A lone arginine stood out among the leucines and histidines of a mostly helical site on the target, a PadR family transcriptional regulator from Halomonas.

Target sequence: MEHKELLSGLIRLHVLHHAVEHEIYGQWMIDELANHGYRLSPGTLYPMLHGMERKGYLVSREERQGSRRRKYYRATDKGREGLAIAKKQLREFTGEAMTEDTCRGEKQ

Starting sequence of the 67-residue minibinder: QNVTPQEAREFMLIMKILATLLVPDKKKEEEAIRKIGEAGEKAPITTEESLRKARKEMLRIIREAMQ

In silico complex, binder last:
Amino acid sequence: MEHKELLSGLIRLHVLHHAVEHEIYGQWMIDELANHGYRLSPGTLYPMLHGMERKGYLVSREERQGSRRRKYYRATDKGREGLAIAKKQLREFTGEAMTEDTCRGEKQ
Amino acid sequence: QNVTPQEAREFMLIMKILATLLVPDKKKEEEAIRKIGEAGEKAPITTEESLRKARKEMLRIIREAMQ
Repeated sequence: MEHKELLSGLIRLHVLHHAVEHEIYGQWMIDELANHGYRLSPGTLYPMLHGMERKGYLVSREERQGSRRRKYYRATDKGREGLAIAKKQLREFTGEAMTEDTCRGEKQ
Repeated sequence: QNVTPQEAREFMLIMKILATLLVPDKKKEEEAIRKIGEAGEKAPITTEESLRKARKEMLRIIREAMQ
């Protein structure tokens, strides 16, 4: 149950991953997660995007979409650097998890 | 002992996000995500034991795709 906070951290990294490659917007990210079989509510995602912008990982611009304005985000240099650091840590973590499982199966 | 359907969906998302973040080759990333999805369909995650087995298999898929 408490793992939802950890999942939120991974979702933020996933947002950065895409925002480095291209501009994203809220509905785009909702659809992207749905393609992975996960439905994230707008009430969770939009505050997450706002917070990431406030902390300097994302920057946004607005563009008129008919009678409405849509907010597009891209990664800042801080976001790119933070993503690179996080990917390194995740790579090391998953290596440890795979090694630990192998060692446990062999010794036990 | 039981894993809820929501917990299983969250776990599957975690594994697919890890593949996205860690696998540099785009074609291998897409293949890994497909294999992760297939593994979850073939062996539904309903217990702590099935979750542990799924984690081991899906981390293996990701590691192989990183090579």

All structures and binding effects were predicted by computation, and none was measured. Each mutant was made from the best binder so far, called the reference, and compared with it. The starting design, which had no reliably predicted position on the target, was the first reference.

Arg9Thr, in the binder's first helix, scored about level with the reference. Neither the long cationic side chain nor the small polar one could be assigned dependable contacts, and the replacement was not kept.

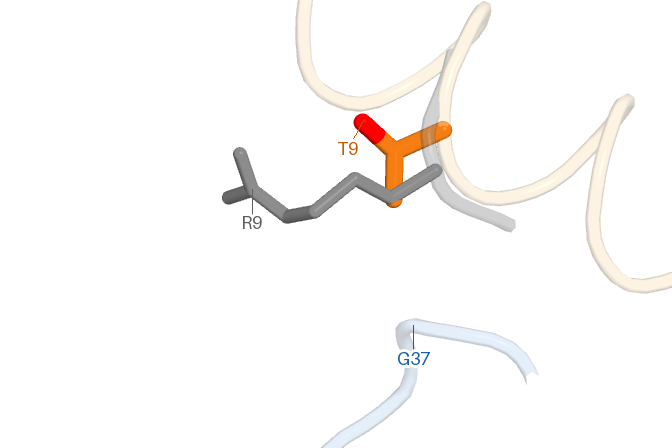
Arg9Thr is shown near target Gly37, with the old side chain gray, the new one orange and the target blue. Throughout, dashed lines are the polar contacts of just the one model drawn; a bond that most other predictions lack is treated as absent in the text.

Glu10Tyr, at the next position, ranked lower. It exchanged a negative charge for an aromatic ring, but the binder's placement remained too uncertain for contacts to explain the decline.

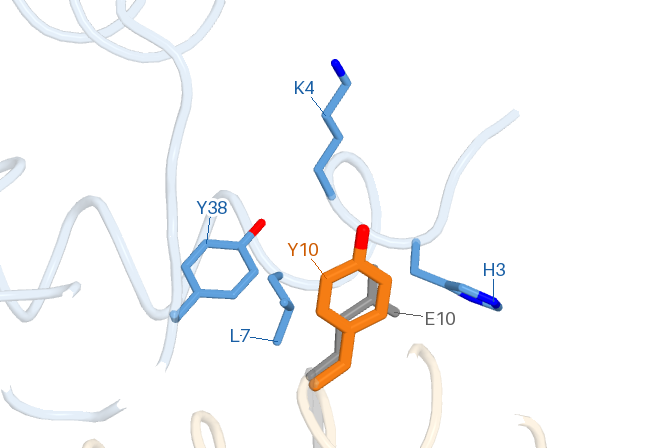
Glu10Tyr is shown with target His3, Lys4, Leu7 and Tyr38.

Glu7Ile with Leu59Glu left predicted affinity essentially unchanged. The first helix gained a hydrophobic side chain and the third lost one, without a clear binding mode emerging. Neither replacement was retained.

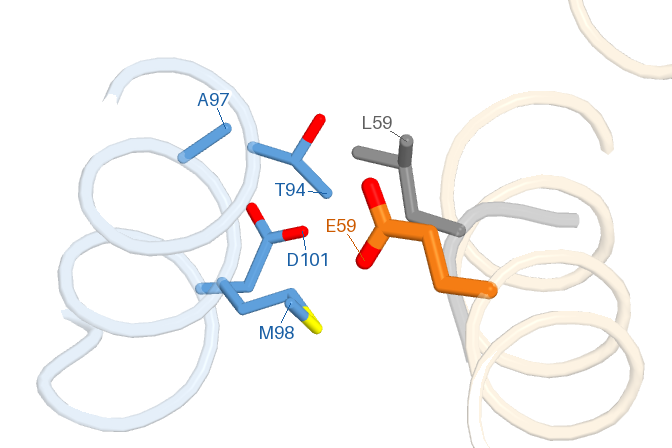
Leu59Glu is shown with target Thr94, Ala97, Met98 and Asp101.

Leu13Arg with Leu18Phe was predicted to weaken binding. Two leucines of the first helix gave way to a charged side chain and a bulkier ring, whose effects could not be separated in the poorly defined complex.

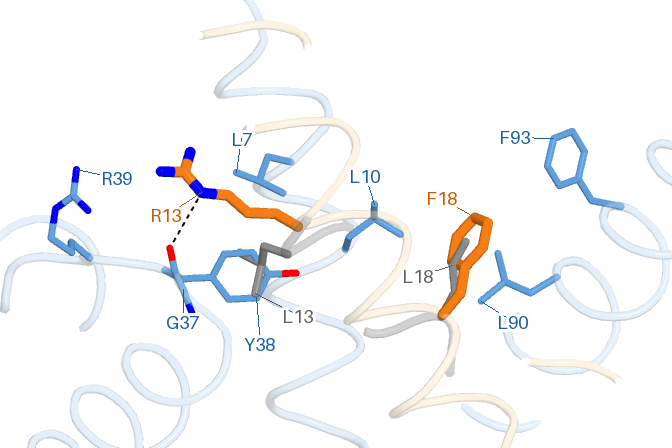
Leu13Arg and Leu18Phe are shown with target residues including Leu7, Leu10, Tyr38 and Leu90.

The mutant carrying Glu10Ile and Lys16Asn scored below the reference. It removed opposite charges from the first helix, but offered no trustworthy contacts to account for the result.

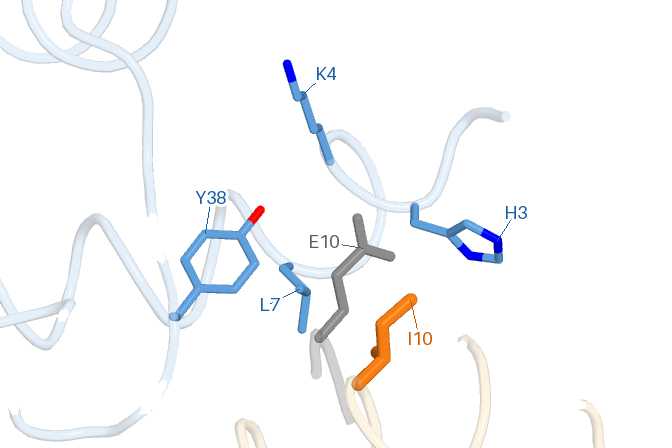
Glu10Ile is shown with target His3, Lys4, Leu7 and Tyr38.

With Ile17Val and Leu21Asp, predicted affinity decreased. Both reduced the hydrophobic surface of the first helix, a possible cause that the uncertain geometry could not confirm.

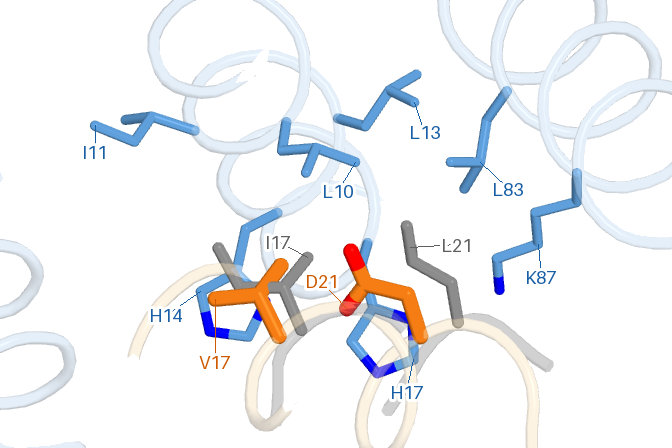
Ile17Val and Leu21Asp are shown with target residues including Leu10, Ile11, Leu13 and His14.

Gln6Met with Thr20His ranked lower than the reference. The first helix acquired a flexible nonpolar side chain near one end and an imidazole ring near the other, and its placement stayed unresolved.

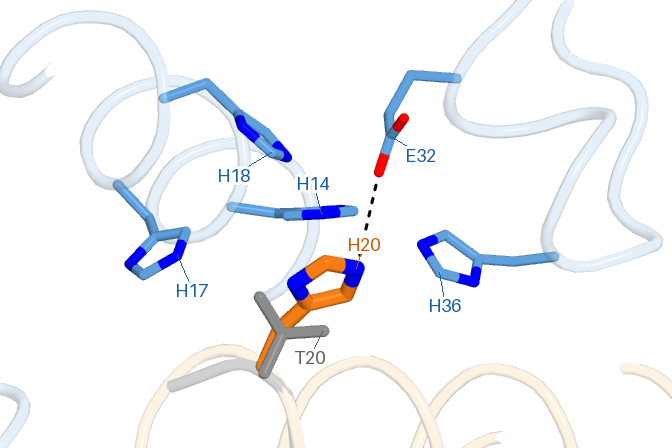
Thr20His is shown with target His14, His17, His18, Glu32 and His36.

Glu38Lys made no appreciable difference to the ranking. This charge reversal in the binder's second helix produced no credible arrangement of the two chains and was set aside.

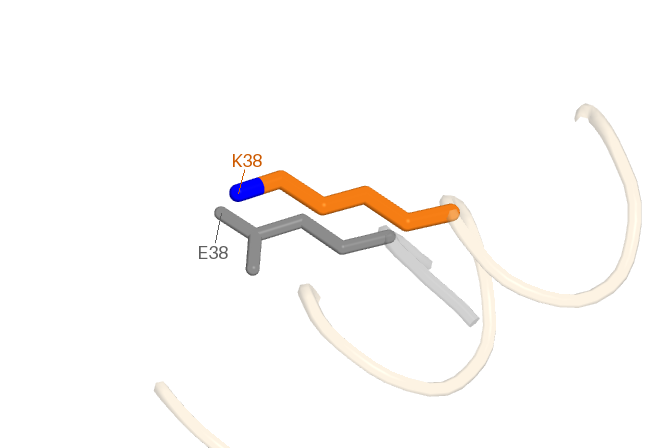
Glu38Lys is shown with no target residue near enough to be drawn.

Leu21Arg combined with Leu59Phe scored below the reference. A positive charge entered the first helix and an aromatic ring the third, but neither had an identifiable partner on the target.

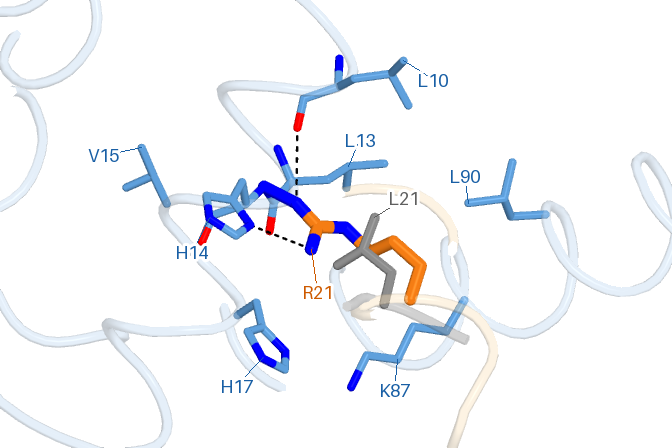
Leu21Arg is shown with target residues including Leu13, His14, Lys87 and Leu90.

Leu22Tyr was predicted to weaken binding. It put a larger, more rigid side chain near the end of the first helix, although the model was too uncertain to show why this was unfavorable.

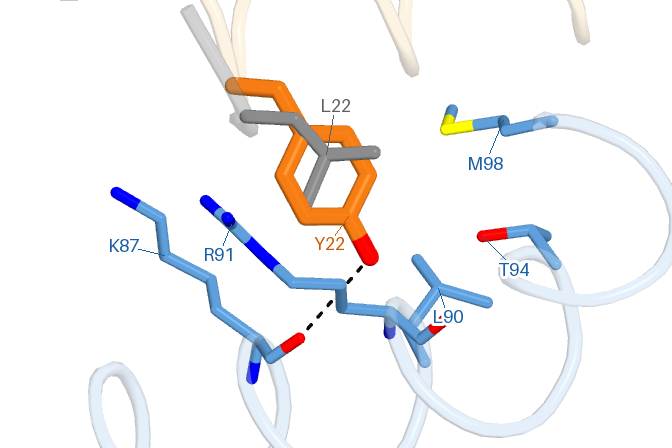
Leu22Tyr is shown with target Lys87, Leu90, Arg91, Thr94 and Met98.

When Arg9Tyr and Glu10Leu were introduced together, predicted affinity decreased. Making these adjacent charged positions more hydrophobic did not settle the binder onto the target.

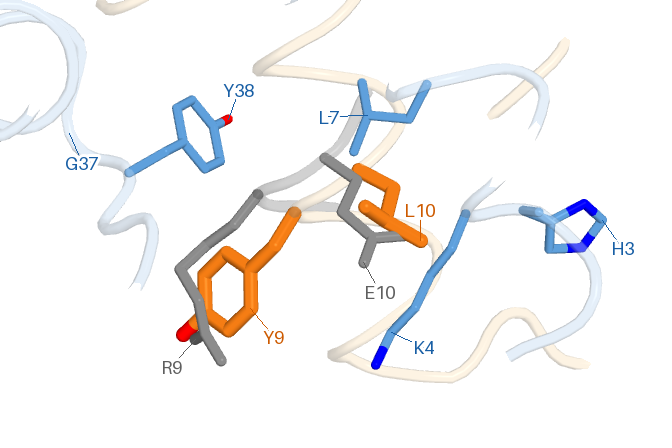
Arg9Tyr and Glu10Leu are shown with target His3, Lys4, Leu7, Gly37 and Tyr38.

Lys16Glu with Leu22Tyr ranked lower, as the tyrosine had alone. The role of the added charge reversal was unclear without reliable contacts, and the starting design remained the reference.

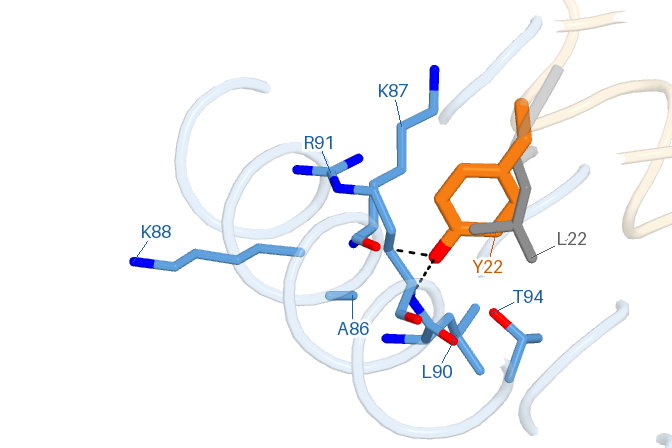
Leu22Tyr is shown with target residues including Lys87, Leu90, Arg91 and Thr94.

With Ile14Lys and Leu59Phe, the modelled interface improved greatly, and this mutant became the reference. The binder now adopted a well-defined position. Its Lys14, in the first helix, lay against target Leu7 and Leu10, while its Phe59, in the third, only grazed target Thr94. Lysine can suit the edge of a hydrophobic patch, because its methylene groups can cover leucines while its charged tip stays in water. That property may have helped to orient the helix. Leu59Phe had not established a binding mode when paired with Leu21Arg, but neither of the present replacements was tested alone, so the gain belonged to the pair.

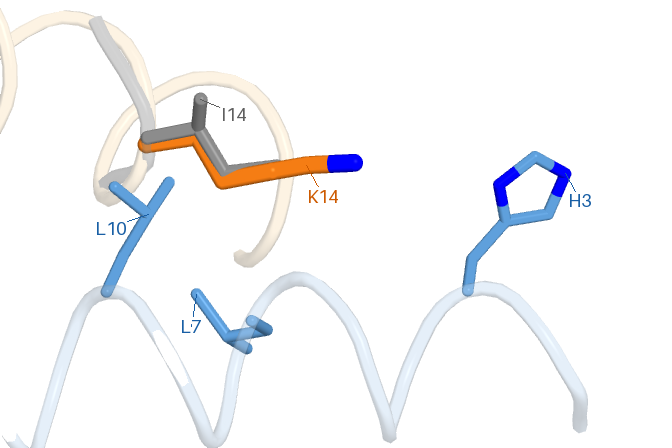
Ile14Lys is shown with target His3, Leu7 and Leu10.

Pro24Asp, in the loop after the binder's first helix, scored far below the new reference. The proline had made no persistent contact with the target, whereas the aspartate formed a salt bridge with target Arg91. However, binder Leu21 lost its packing against target Leu90. The new ion pair may have drawn the helix end out of position, or the loop may have needed the rigidity of proline.

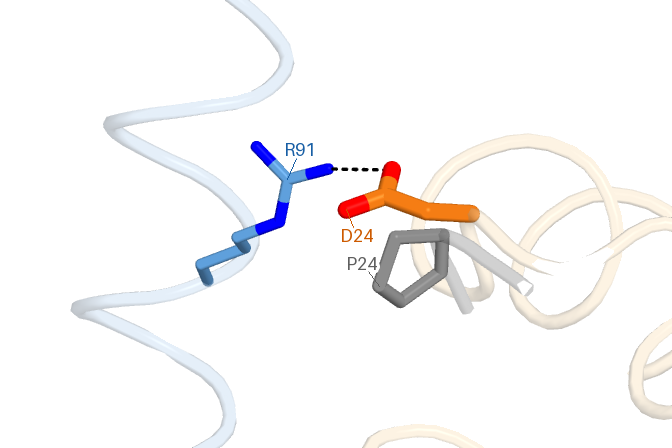
Pro24Asp is shown with target Arg91.

Arg63Lys, in the third helix, left predicted affinity about where it was. Like the arginine, the lysine rested on target Met98. It also formed a hydrogen bond to target Thr102, and binder Phe59 gained contact with target Met98. These additions brought no evident advantage, and the binder kept Arg63.

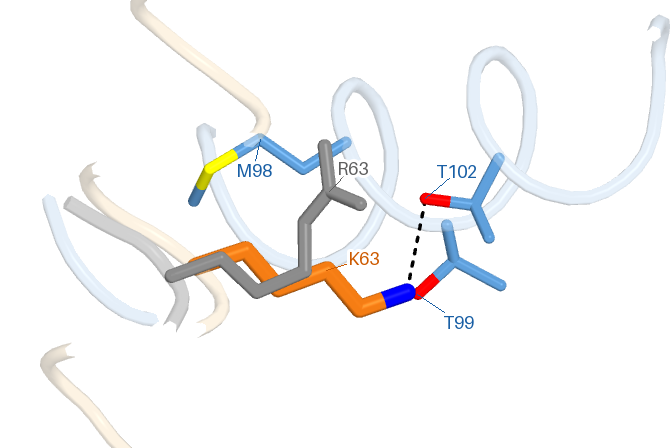
Arg63Lys is shown with target Met98, Thr99 and Thr102.

Arg63Leu was predicted to weaken binding sharply. The leucine kept the contact with target Met98 and added one with target Thr94, but binder Leu21 again parted from target Leu90. Since lysine had been tolerated, the position appeared to prefer a long, positively charged side chain. A shorter hydrophobic one may have shifted the binder at the expense of packing elsewhere.

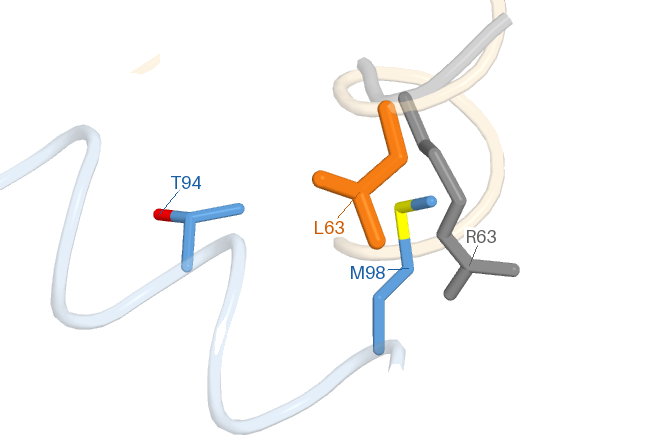
Arg63Leu is shown with target Thr94 and Met98.

With Leu22Lys, predicted affinity increased greatly, and the replacement joined Ile14Lys and Leu59Phe in the reference. The leucine had packed against target Leu90 and Arg91. The lysine still leaned on Leu90, but also donated hydrogen bonds to the target backbone at Leu90 and Phe93, while its own backbone hydrogen-bonded to target Arg91. Binder Pro24 came to rest against that arginine as well. Carbonyl groups near the end of a helix often lack partners, and the lysine probably capped the target helix by supplying one. Leucine has no side-chain donor, and tyrosine, tried only in the starting background, lacks both the charge and the flexibility of lysine.

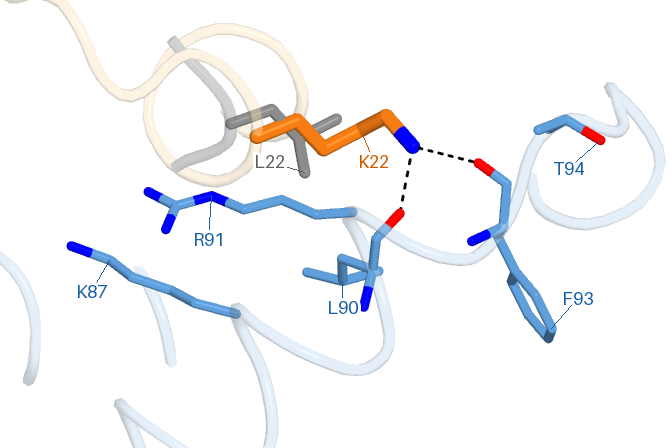
Leu22Lys is shown with target Lys87, Leu90, Arg91, Phe93 and Thr94.

Leu13Ile with Lys56Arg ranked far lower than this reference. Binder Leu13 had nestled among target Leu7, Ile11, Leu33, His36 and Tyr38, and the isoleucine no longer reached Ile11. In the third helix, the faint contact of binder Lys56 with target Glu96 was not maintained by arginine. Target Arg91 also lost its hydrogen bond from the backbone of binder Leu21 and its packing with binder Pro24. Isoleucine branches closer to the backbone than leucine and may have fitted the pocket poorly, although Lys56Arg could also have contributed.

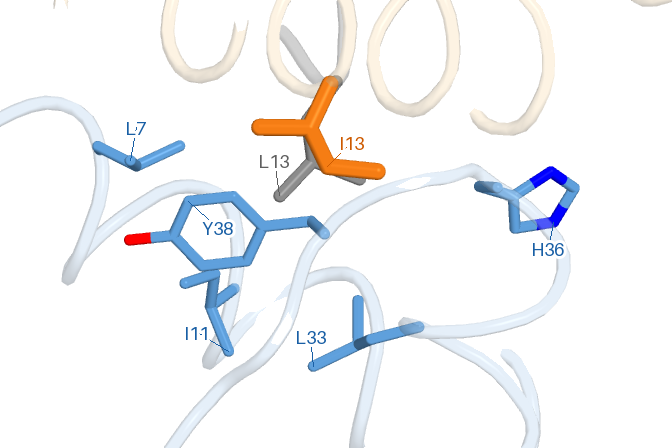
Leu13Ile is shown with target Leu7, Ile11, Leu33, His36 and Tyr38.

With Leu13Met and Lys22Arg, the modelled interface deteriorated severely, and the binder could no longer be placed with confidence. Both replacements were chemically conservative, yet one altered the side chain in the pocket around target Ile11 and Leu33, and the other altered the donor to the target backbone at Leu90 and Phe93. Exact shape probably mattered at one or both positions.

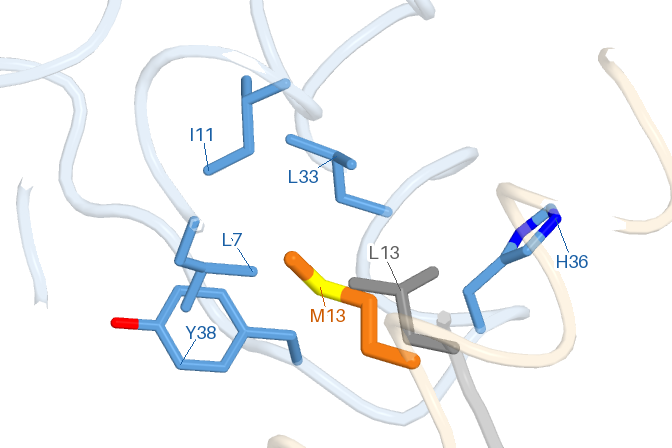
Leu13Met is shown with target Leu7, Ile11, Leu33, His36 and Tyr38.

The best design overall carried Ile14Lys, Leu22Lys and Leu59Phe. It ranked far higher than the starting design and had a confidently predicted interface.

Final sequence: QNVTPQEAREFMLKMKILATLKVPDKKKEEEAIRKIGEAGEKAPITTEESLRKARKEMFRIIREAMQ

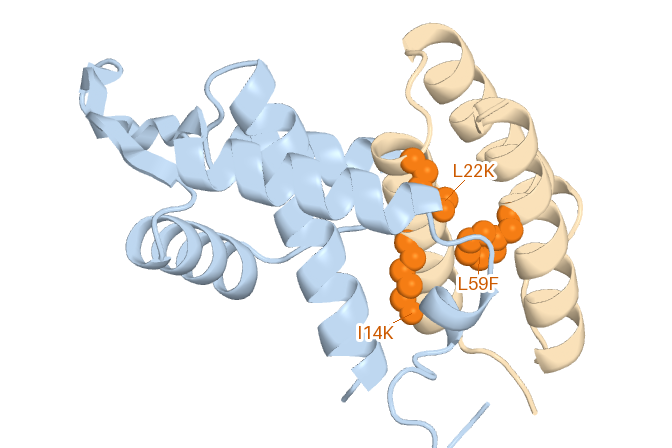
The whole final complex is shown with the target pale blue, the binder pale orange and the side chains that differ from the start as orange spheres.

Taken together, the predictions favored a binder that laid the aliphatic face of one helix across the target's leucine-rich surface. Binder Leu13 filled the pocket formed by target Leu7, Ile11, Leu33, His36 and Tyr38. Binder Ile17 covered target Leu10, Ile11 and His14, binder Leu18 bridged target Leu10 and Leu90, and binder Leu21 met target Leu13 and Leu90. Every mutant that altered this face ranked lower, although each carried two replacements. Around it, binder Glu10 lay against target Leu7 and Tyr38, binder Thr20 against target His14 and His17, and binder Lys16 and Ile33 against target His36.

The predictions also favored lysine at binder position 22, where it reached the target backbone, and at position 14, where it lay on target leucines and was tested only alongside Phe59. Target Arg91 was best engaged through backbone hydrogen bonds from binder positions 21 and 22, with packing from binder Pro24 and Met66. Binder position 63 accepted arginine or lysine. The choices to avoid were aspartate at 24, leucine at 63 and, at least in the starting background, tyrosine at 10 or 22. A new salt bridge or added hydrophobic contact did not increase predicted affinity when the first helix lost packing in exchange.